A binder at this site faces a mixed chemical problem. The surface, on a BTB domain-containing protein from Rhizophagus irregularis, consists of helices and loops in which leucine, isoleucine and phenylalanine lie close to charged side chains. An antibody Fv must cover the hydrophobic groups without burying a charge that has no partner. All the structures and binding effects described here come from computer prediction, with no laboratory measurement behind them.

Target sequence: MYTGRVKDVLTDLEEWIDLLYGSSRFIIPFLIQKCEKSISKYVNNDNVEEITKIATDCGAEQLLRYCQKLESKNRDALYLLDI

Starting Fv: VH: EVQLVESGGGLIQPGGSLRLSCAASGLTSFGSVWSWVRQAPGKGLEWVSVILGGSPTRYADSVKGRFTISRDNSKNTLYLQMNSLRAEDTAVYYCARAYKDDESWGQGTLVTVSS VL: DIQMTQSPSSLSASVGDRVTITCQASQDISKYLNWYQQKPGKAPKLLIYDASSLQTGVPSRFSGSGSGTDFTFTISSLQPEDIATYYCQQVNNGVLTFGQGTRLEIK

Backbone model:
């Protein structure tokens, strides 16, 4: 028997990303900013490229700038190690 | 695709209460934005209320304190509790859901408030 | 509160005509304006979001432009199935406001 029920609990990152899509569609600036701050706590080297794409899709400029800054630091660190 | 079906409309006297339901078919994301929009006969669209993921909620000034939007995730259903109904609340009530690029609307349910 | 004023209230045009509807906001709303189509007896349908972005599945004859307070909706070549009432809608902090609507008829 298949249930169509949505999971009772999503991961914190998945929930924040879903809320970012909703709040960006309805232009709720306070909620967009809250989503950006919360998502930034989960950003790391493994997911920064994916989160950059999400921030671009949603027009989440603060999150986008945060991700771009982290990517720039990663390029600088890799350059230094090539020495 | 998500399909939406409103129910609970009908004829009610001023001062009465009704609860509208909007049942969604298929799975819906936690981050969906749900809204109620109404249209009085022969008139334009009027936004009523919105809920995003259970919070926050927003209401039009004309319904604040009288209407309450809520959602039951386990039943995939949106509600509008309407109290202290007035003649000017007479309208077709639409529910709408937005998620990413998708936007769906129900067929509407008629609420008539008349003596 | 933000007021949205649509012009004209109604209009009649021939198949193939270019149709323009305008919407003016009482204050700067950036690009945060949507356009809806509502055919008689049907629910509204989103056509344009963020002033100029075309919703998926919407024919390319529909377009939108503007920012700030002055917005324009255009049908480049009117078709018989475009008989509808058109609404602009602004969104600000989760509060939505529709224009009064423009009823479009075919001559």
């Amino acid at each position: 028997m298949y249930t169509g029920r949505v999971k009772d609990v999503l991961t914190d990152l998945e929930e924040w990303i879903d809320l970012l899509y909703g709040s960006s569609r309805f232009i709720i600036p306070f909620l967009i900013q809250k989503c950006e701050k919360s998502i930034s706590k989960y950003v790391n080297n493994d997911n920064v490229e994916e989160i950059t794409k999400i921030a671009t899709d949603c027009g989440a400029e603060q999150l986008l700038r945060y991700c771009q800054k982290l990517e720039s630091k990663n390029r600088d660190a890799l350059y230094l190690l090539d020495i | 695709e998500v399909q939406l079906v409103e129910s609970g409309g009908g004829l009610i006297q001023p001062g009465g209460s009704l609860r509208l339901s909007c049942a969604a078919s298929g799975l819906t994301s936690f981050g969906s934005v749900w809204s109620w929009v109404r249209q009085a006969p022969g008139k334009g669209l009027e936004w009523v209320s919105v809920i995003l993921g259970g919070s926050p909620t927003r209401y039009a000034d004309s319904v604040k304190g009288r209407f309450t939007i809520s959602r039951d995730n386990s039943k995939n259903t949106l509600y509008l509790q309407m109290n202290s109904l007035r003649a000017e609340d007479t309208a077709v009530y639409y529910c709408a859901r937005a998620y990413k690029d998708d936007e769906s609307w129900g067929q509407g349910t008629l609420v008539t408030v008349s003596s | 509160d933000i007021q949205m004023t649509q012009s004209p209230s109604s209009l009649s045009a021939s198949v193939g005509d270019r149709v323009t509807i305008t919407c003016q906001a009482s204050q700067d709303i950036s690009k945060y304006l949507n356009w809806y189509q509502q055919k008689p007896g049907k629910a509204p349908k989103l056509l344009i979001y963020d002033a100029s972005s075309l919703q998926t599945g919407v024919p390319s004859r529909f377009s939108g432009s503007g920012s700030g307070t002055d917005f324009t909706f255009t049908i480049s070549s009117l078709q018989p199935e475009d008989i509808a009432t058109y609404y602009c809608q602004q969104v600000n902090n989760g509060v939505l406001t529709f224009g009064q609507g423009t009823r479009l008829e075919i001559k």

Numbering runs sequentially along each chain. Binder residues are labelled heavy or light, and unlabelled residues belong to the target.

At the start, heavy V33, heavy A98, light V91 and light L96 surround the target's F26. Heavy F30 and heavy L52 meet L19 and nearby residues, while light Y32 rests against I27. Heavy S29 and heavy Y99 hydrogen-bond to D18, and heavy E103 forms a salt bridge with R25. Each candidate is built from and compared with the reference, the best design so far.

## Candidate 1

Heavy F30L with heavy L52K is predicted to weaken binding. In the reference, heavy F30 in CDR-H1 lies against L10, E15 and L19, and heavy L52 in CDR-H2 covers L19, G22, S23 and L31. The candidate has no reliable docked structure, so its contacts are unknown. Shrinking one hydrophobic side chain and placing a charge among leucines could each be costly.

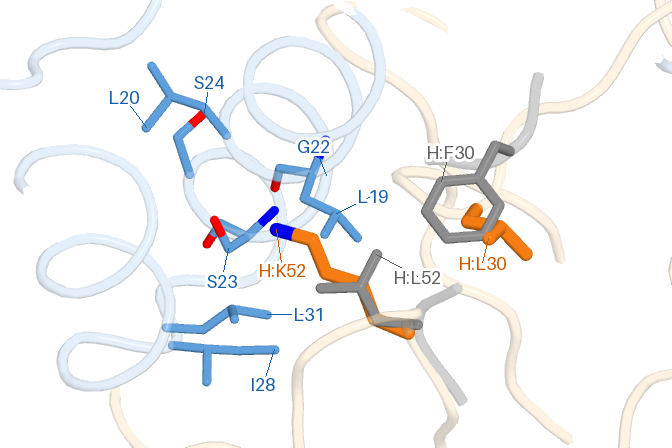
Heavy L52K and F30L are overlaid on the reference pose near L19, G22, S23 and L31, with old side chains gray, new ones orange and target residues blue. These views use one predicted model apiece and draw its polar contacts as dashes; the text counts only contacts that most of the models share.

## Candidate 2

Heavy L27Y, S29Y and A98P together are inferior by the score. Heavy L27 has no stable contact to lose, but heavy S29 bonds to D18, and heavy A98 in CDR-H3 touches F26. The candidate's placement is uncertain. Tyrosine may be too long to reproduce the serine's bond, or proline may distort CDR-H3.

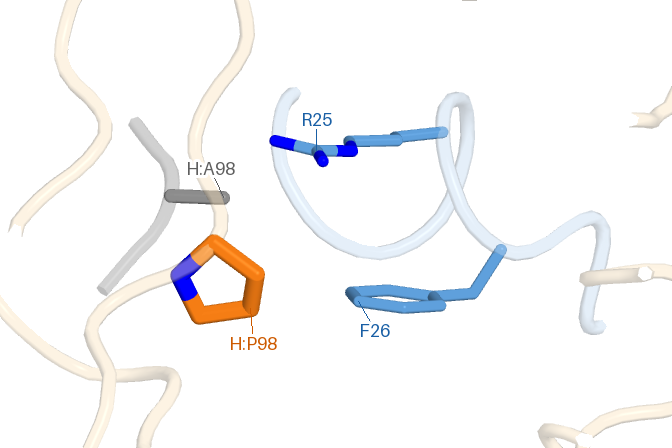
Heavy A98P is shown with the target's R25 and F26.

## Candidate 3

Heavy P56W is predicted to strengthen binding. Proline at this CDR-H2 position reaches only L31, whereas tryptophan lies against both I28 and L31. The broad indole ring probably helps by covering more of this hydrophobic patch. The change is carried forward into the reference.

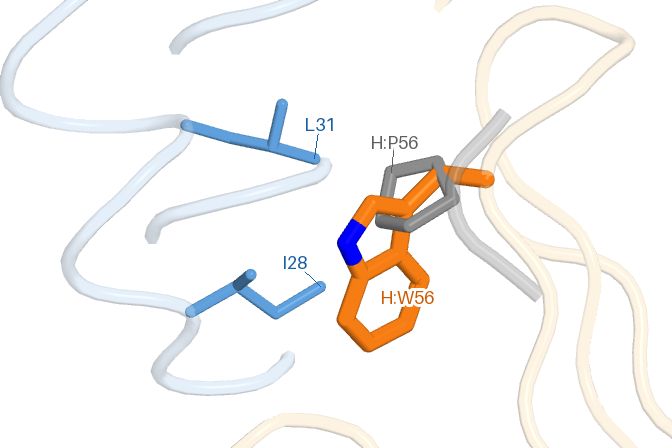
Heavy P56W appears beside I28 and L31, with the old binder overlaid on the new pose.

## Candidate 4

Heavy L52R with heavy D102R is predicted to be very harmful, and no dependable pose emerges. In the reference, heavy L52 covers L19, G22 and S23, and heavy D102 in CDR-H3 just grazes R25. Arginine at heavy 52, like lysine earlier, would bring a charge onto a largely nonpolar surface. The second arginine might be repelled by R25, so either change could be responsible.

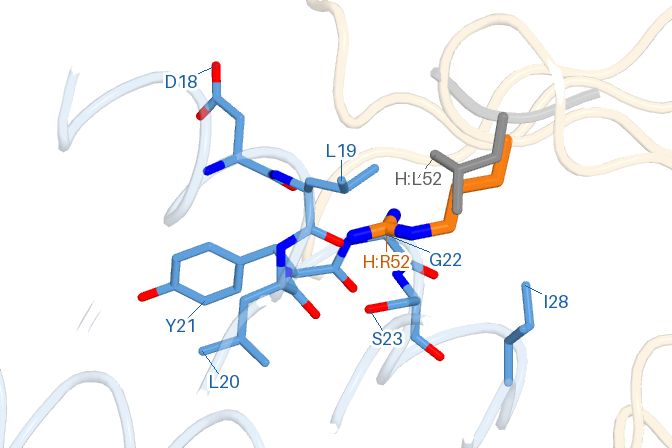
Heavy L52R is overlaid on the reference pose near L19, G22 and S23.

## Candidate 5

Heavy V33Q with heavy A98Y is superior by the score. The valine in CDR-H1 touches G22 and F26; glutamine instead lies against Y21 and G22 and hydrogen-bonds to D18, including its backbone. Tyrosine at heavy 98 keeps the alanine's contact with F26 and adds R25. An amide suits an aspartate partner, and an aromatic ring can lie along an arginine, so both changes plausibly contribute.

Nearby, the heavy S32 backbone gains a bond to D18 as heavy Y99 loses one, and heavy L52 trades L19 and S23 for F26. Both changes enter the reference.

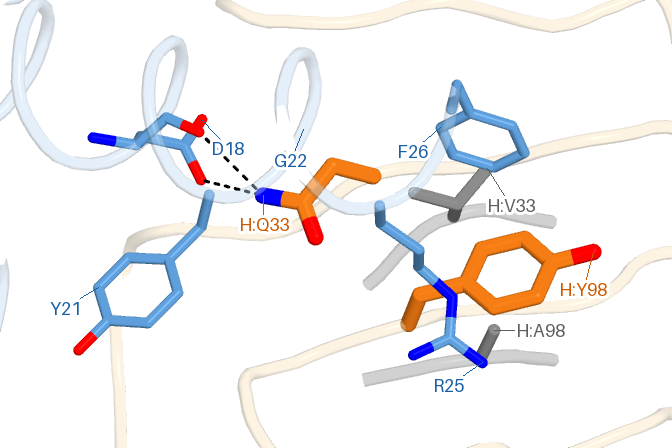
Heavy V33Q and A98Y are shown among D18, Y21, G22, R25 and F26.

## Candidate 6

Heavy S32V, L52F and K100M are predicted to strengthen binding greatly. Where heavy L52 reaches only G22 and F26, phenylalanine also covers L19, S23, I28 and L31. The flat ring seems well suited to lying over a helix at a glycine, which has no side chain to obstruct it. In CDR-H3, methionine keeps the lysine's contact with Y21, adds a backbone bond to R25 and removes a positive charge near that arginine.

Heavy V32 only brushes D18, losing the serine's backbone bond, but the heavy G31 backbone now bonds there, and heavy F30 gains I17 and D18. Heavy Q33 loses its bonds to D18, and heavy E103 its salt bridge with R25. Broader hydrophobic coverage may outweigh these losses, although no change is tested alone. All three join the reference.

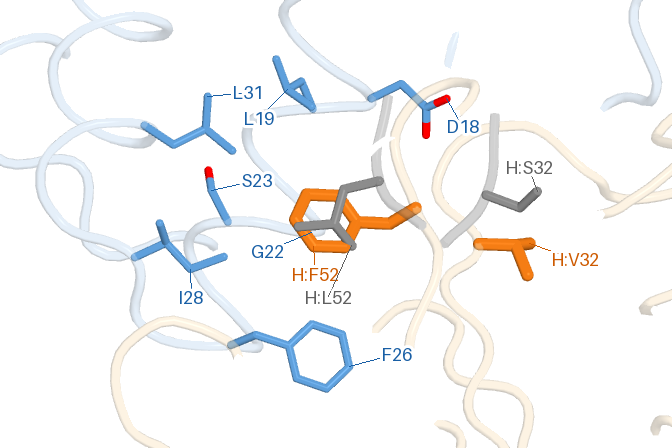
Heavy L52F and S32V are shown with D18, L19, G22, S23, F26, I28 and L31.

## Candidate 7

Heavy F30L, light Y32W and light G94P make a design far inferior by the score, with no trustworthy pose. Heavy F30 now spans Y2, L10, E14, I17 and D18 in the reference, an area leucine may struggle to cover. Light Y32 in CDR-L1 rests on I27, and light G94 in CDR-L3 bonds backbone to backbone with F26. Tryptophan could crowd the former contact, while proline restricts the loop and lacks a backbone NH.

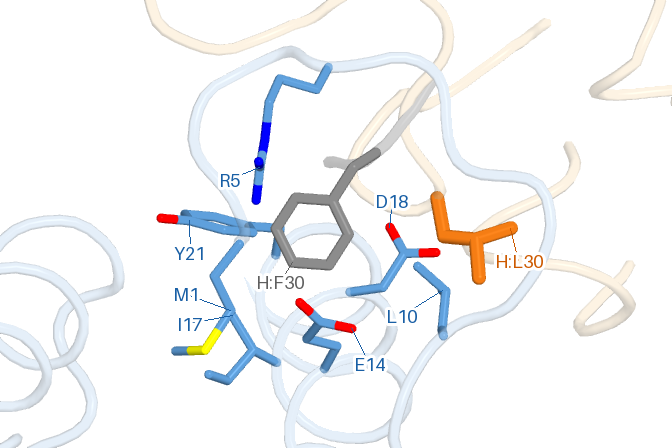
Heavy F30L is overlaid on the reference pose near L10, E14, I17 and D18.

## Candidate 8

Heavy S29N, heavy F52H and light V91L are predicted to weaken binding sharply. In the reference, heavy S29 only skims R5 and V6, heavy F52 covers the patch from L19 to L31, and light V91 in CDR-L3 meets F26 and I27. The model cannot place the candidate reliably. Histidine keeps a ring but may be too polar for that patch, and leucine may fit poorly in the valine's space.

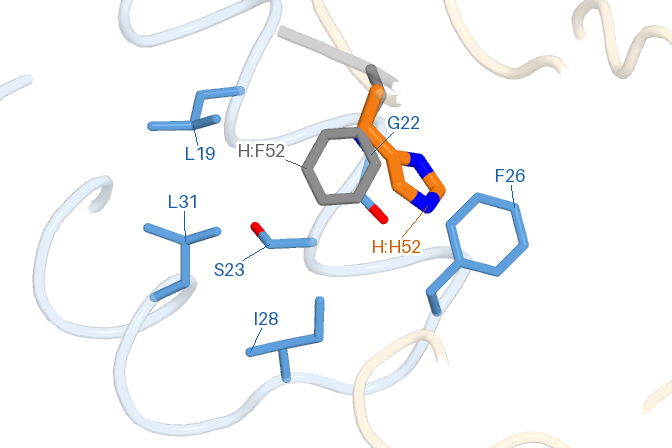
Heavy F52H is overlaid on the reference pose among L19, G22, S23, F26, I28 and L31.

## Candidate 9

The combination of heavy Y99I, light V91T and light G94E is predicted to be very harmful and leaves the pose unresolved. Heavy Y99 in CDR-H3 hydrogen-bonds to the backbone of G4, which isoleucine's side chain cannot do. Threonine would put a hydroxyl where light V91 touches F26 and I27, and glutamate adds bulk and charge where light G94 bonds to F26. Any of these could explain the result.

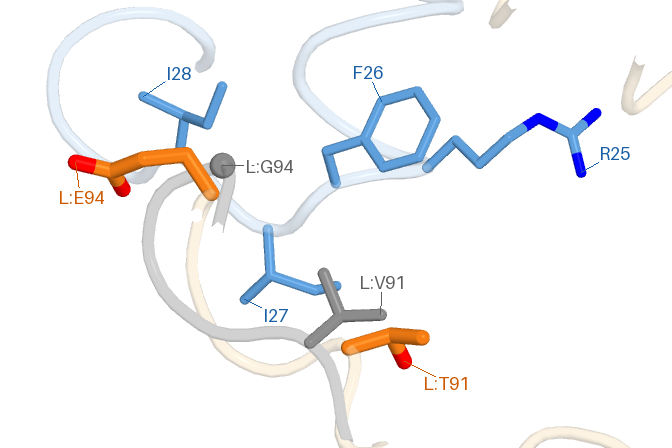
Light V91T and G94E are overlaid on the reference pose beside F26 and I27.

## Candidate 10

With heavy L27E, light Y32W and light G94N, predicted binding is much weaker and no pose is convincing. Glutamate replaces a CDR-H1 leucine that now lies against V6, a poor setting for a charge. The light changes again alter the contact with I27 and the backbone bond to F26, so the cause remains ambiguous.

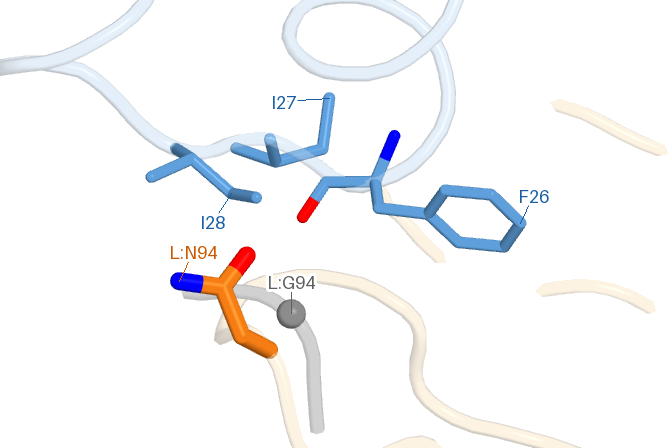
Light G94N is overlaid on the reference pose near F26, I27 and I28.

## Candidate 11

Heavy F30M, V50D and Y98R are far inferior by the score, and the Fv docks differently. Methionine retains only L10 from the phenylalanine's broad footprint. Heavy V50 in CDR-H2 touches F26, but aspartate finds no lasting partner. Arginine at heavy 98 still meets F26, yet sets its positive charge near R25, where tyrosine had packed. Lost hydrophobic contact and repulsion probably both matter.

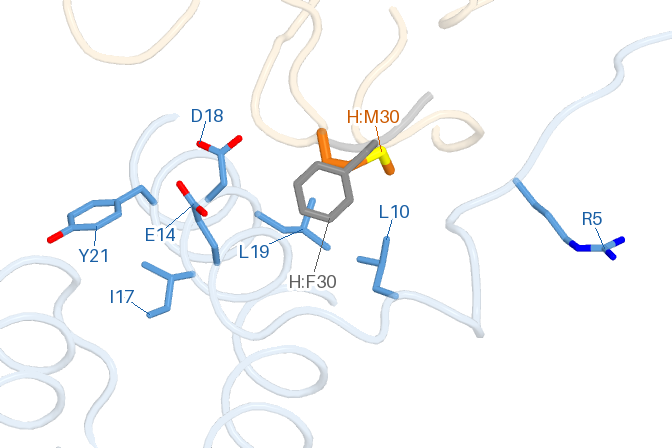
Heavy F30M is shown with L10, E14, I17 and D18.

## Candidate 12

Light Y32F is predicted to weaken binding greatly. Both rings lie against I27, so the contacts do not explain the loss. The only chemical difference is the tyrosine hydroxyl, which may support the surrounding loops or favor a partly water-exposed position.

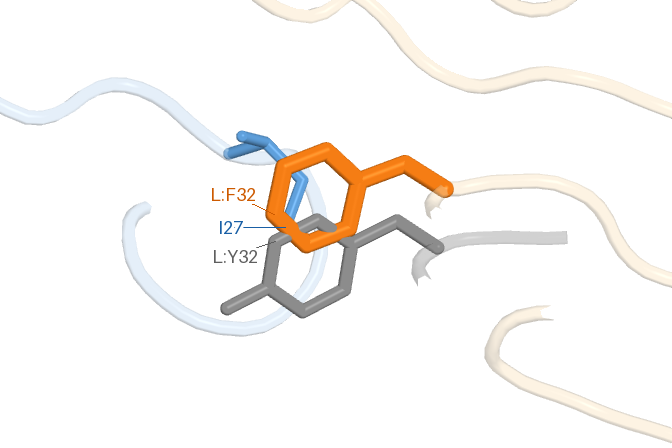
Light Y32F is shown beside the target's I27.

## Candidate 13

Light G94A is predicted to be very harmful. Glycine makes the backbone bond to F26, and with alanine the model finds no credible pose. Since just a methyl group is added, the position probably lacks room for a side chain or needs a backbone shape that glycine adopts most easily. Either reading also fits the earlier proline, glutamate and asparagine candidates.

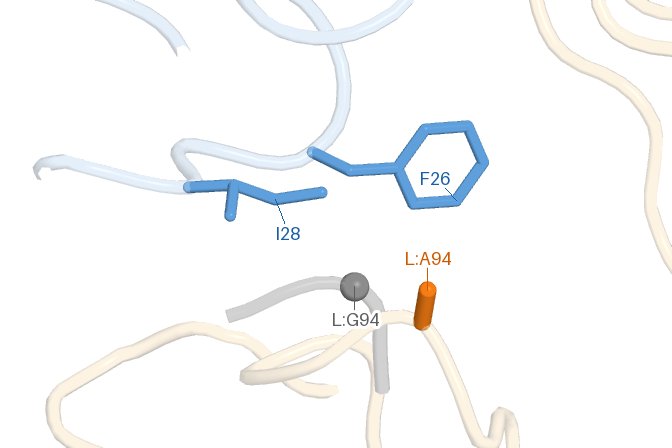
Light G94A is shown with F26 and I28.

## Candidate 14

Heavy S29G, F30I and G53D prove far inferior by the score, and the pose shifts. Isoleucine merely grazes E15, abandoning the surface that heavy F30 covers. Heavy 29 loses its faint contacts with R5 and V6, and heavy 53 in CDR-H2 those with D18 and L19; the new aspartate may be repelled by D18.

Heavy G31 also loses its bond to D18, and heavy W56 its contact with L19. Heavy Y99 now touches D18 and light N93 bonds to the F26 backbone, apparently without compensating.

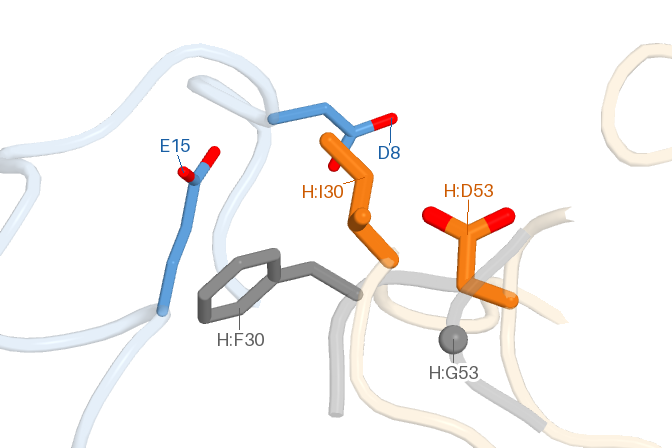
Heavy F30I and G53D appear with D8 and E15, with the old binder overlaid on the new pose.

## Candidate 15

Heavy Y99D is predicted to weaken binding severely. The bond to the G4 backbone disappears, aspartate makes no consistent contact, and heavy F30 loses L10. Tyrosine probably supplies both the reach and the polar tip needed to engage this target loop, a combination that isoleucine also lacks.

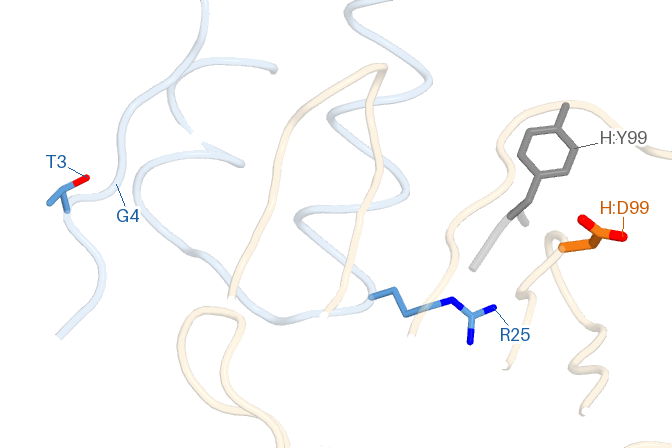
Heavy Y99D is shown with T3, G4 and R25.

## Candidate 16

Heavy Y98F with light Y32R is predicted to be very harmful. Phenylalanine keeps R25 and F26 and adds G22, while arginine still touches I27. However, the pose shifts: heavy F30 loses E14, I17 and D18, while heavy S29 and heavy Y99 bond to D18 as they did at the start. The retreat of heavy F30 may explain the loss, but it cannot be assigned to either change.

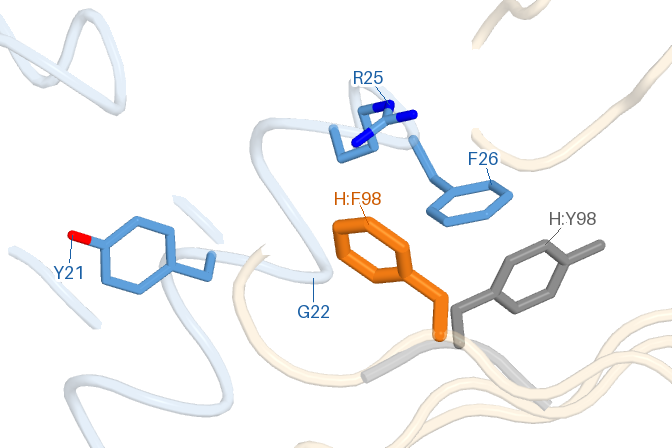
Heavy Y98F is shown among Y21, G22, R25 and F26.

## The resulting design

Candidate 6 is the best overall, carrying heavy S32V, V33Q, L52F, P56W, A98Y and K100M with an unchanged light chain. It is far superior to the start by the score, and its interface is modelled with confidence.

Final Fv: VH: EVQLVESGGGLIQPGGSLRLSCAASGLTSFGVQWSWVRQAPGKGLEWVSVIFGGSWTRYADSVKGRFTISRDNSKNTLYLQMNSLRAEDTAVYYCARYYMDDESWGQGTLVTVSS VL: DIQMTQSPSSLSASVGDRVTITCQASQDISKYLNWYQQKPGKAPKLLIYDASSLQTGVPSRFSGSGSGTDFTFTISSLQPEDIATYYCQQVNNGVLTFGQGTRLEIK

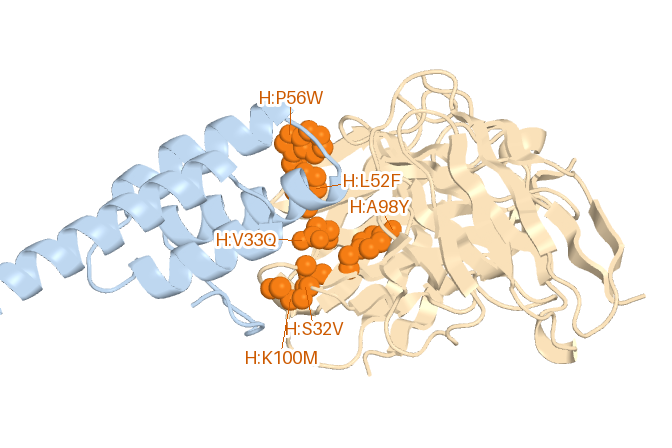
The final complex shows the target in pale blue and the binder in pale orange, with side chains that differ from the start as orange spheres.

## What this target wants

The predictions favor broad aromatic coverage: phenylalanine at heavy 52 over G22 and its hydrophobic neighbors, tryptophan at heavy 56 against L19 and L31, and phenylalanine at heavy 30 across Y2, L10 and I17. They place F26 among heavy V50, heavy Y98, light V91 and light L96, with the uncharged heavy M100 against Y21.

The favored polar contacts are specific. Heavy Q33 bonds to R25, while D18 pairs with the heavy G31 backbone and the framework residue heavy R71. Light N93 and light G94 bond to the backbones of I27 and F26.

Single changes give the clearest evidence, supporting tryptophan at heavy 56, tyrosine at heavy 99 and light 32, and glycine at light 94. Less certainly, because the changes come in groups, the predictions argue against aliphatic replacements at heavy 30, polar or charged residues at heavy 50 and heavy 52, and positive charge beside the target's R25.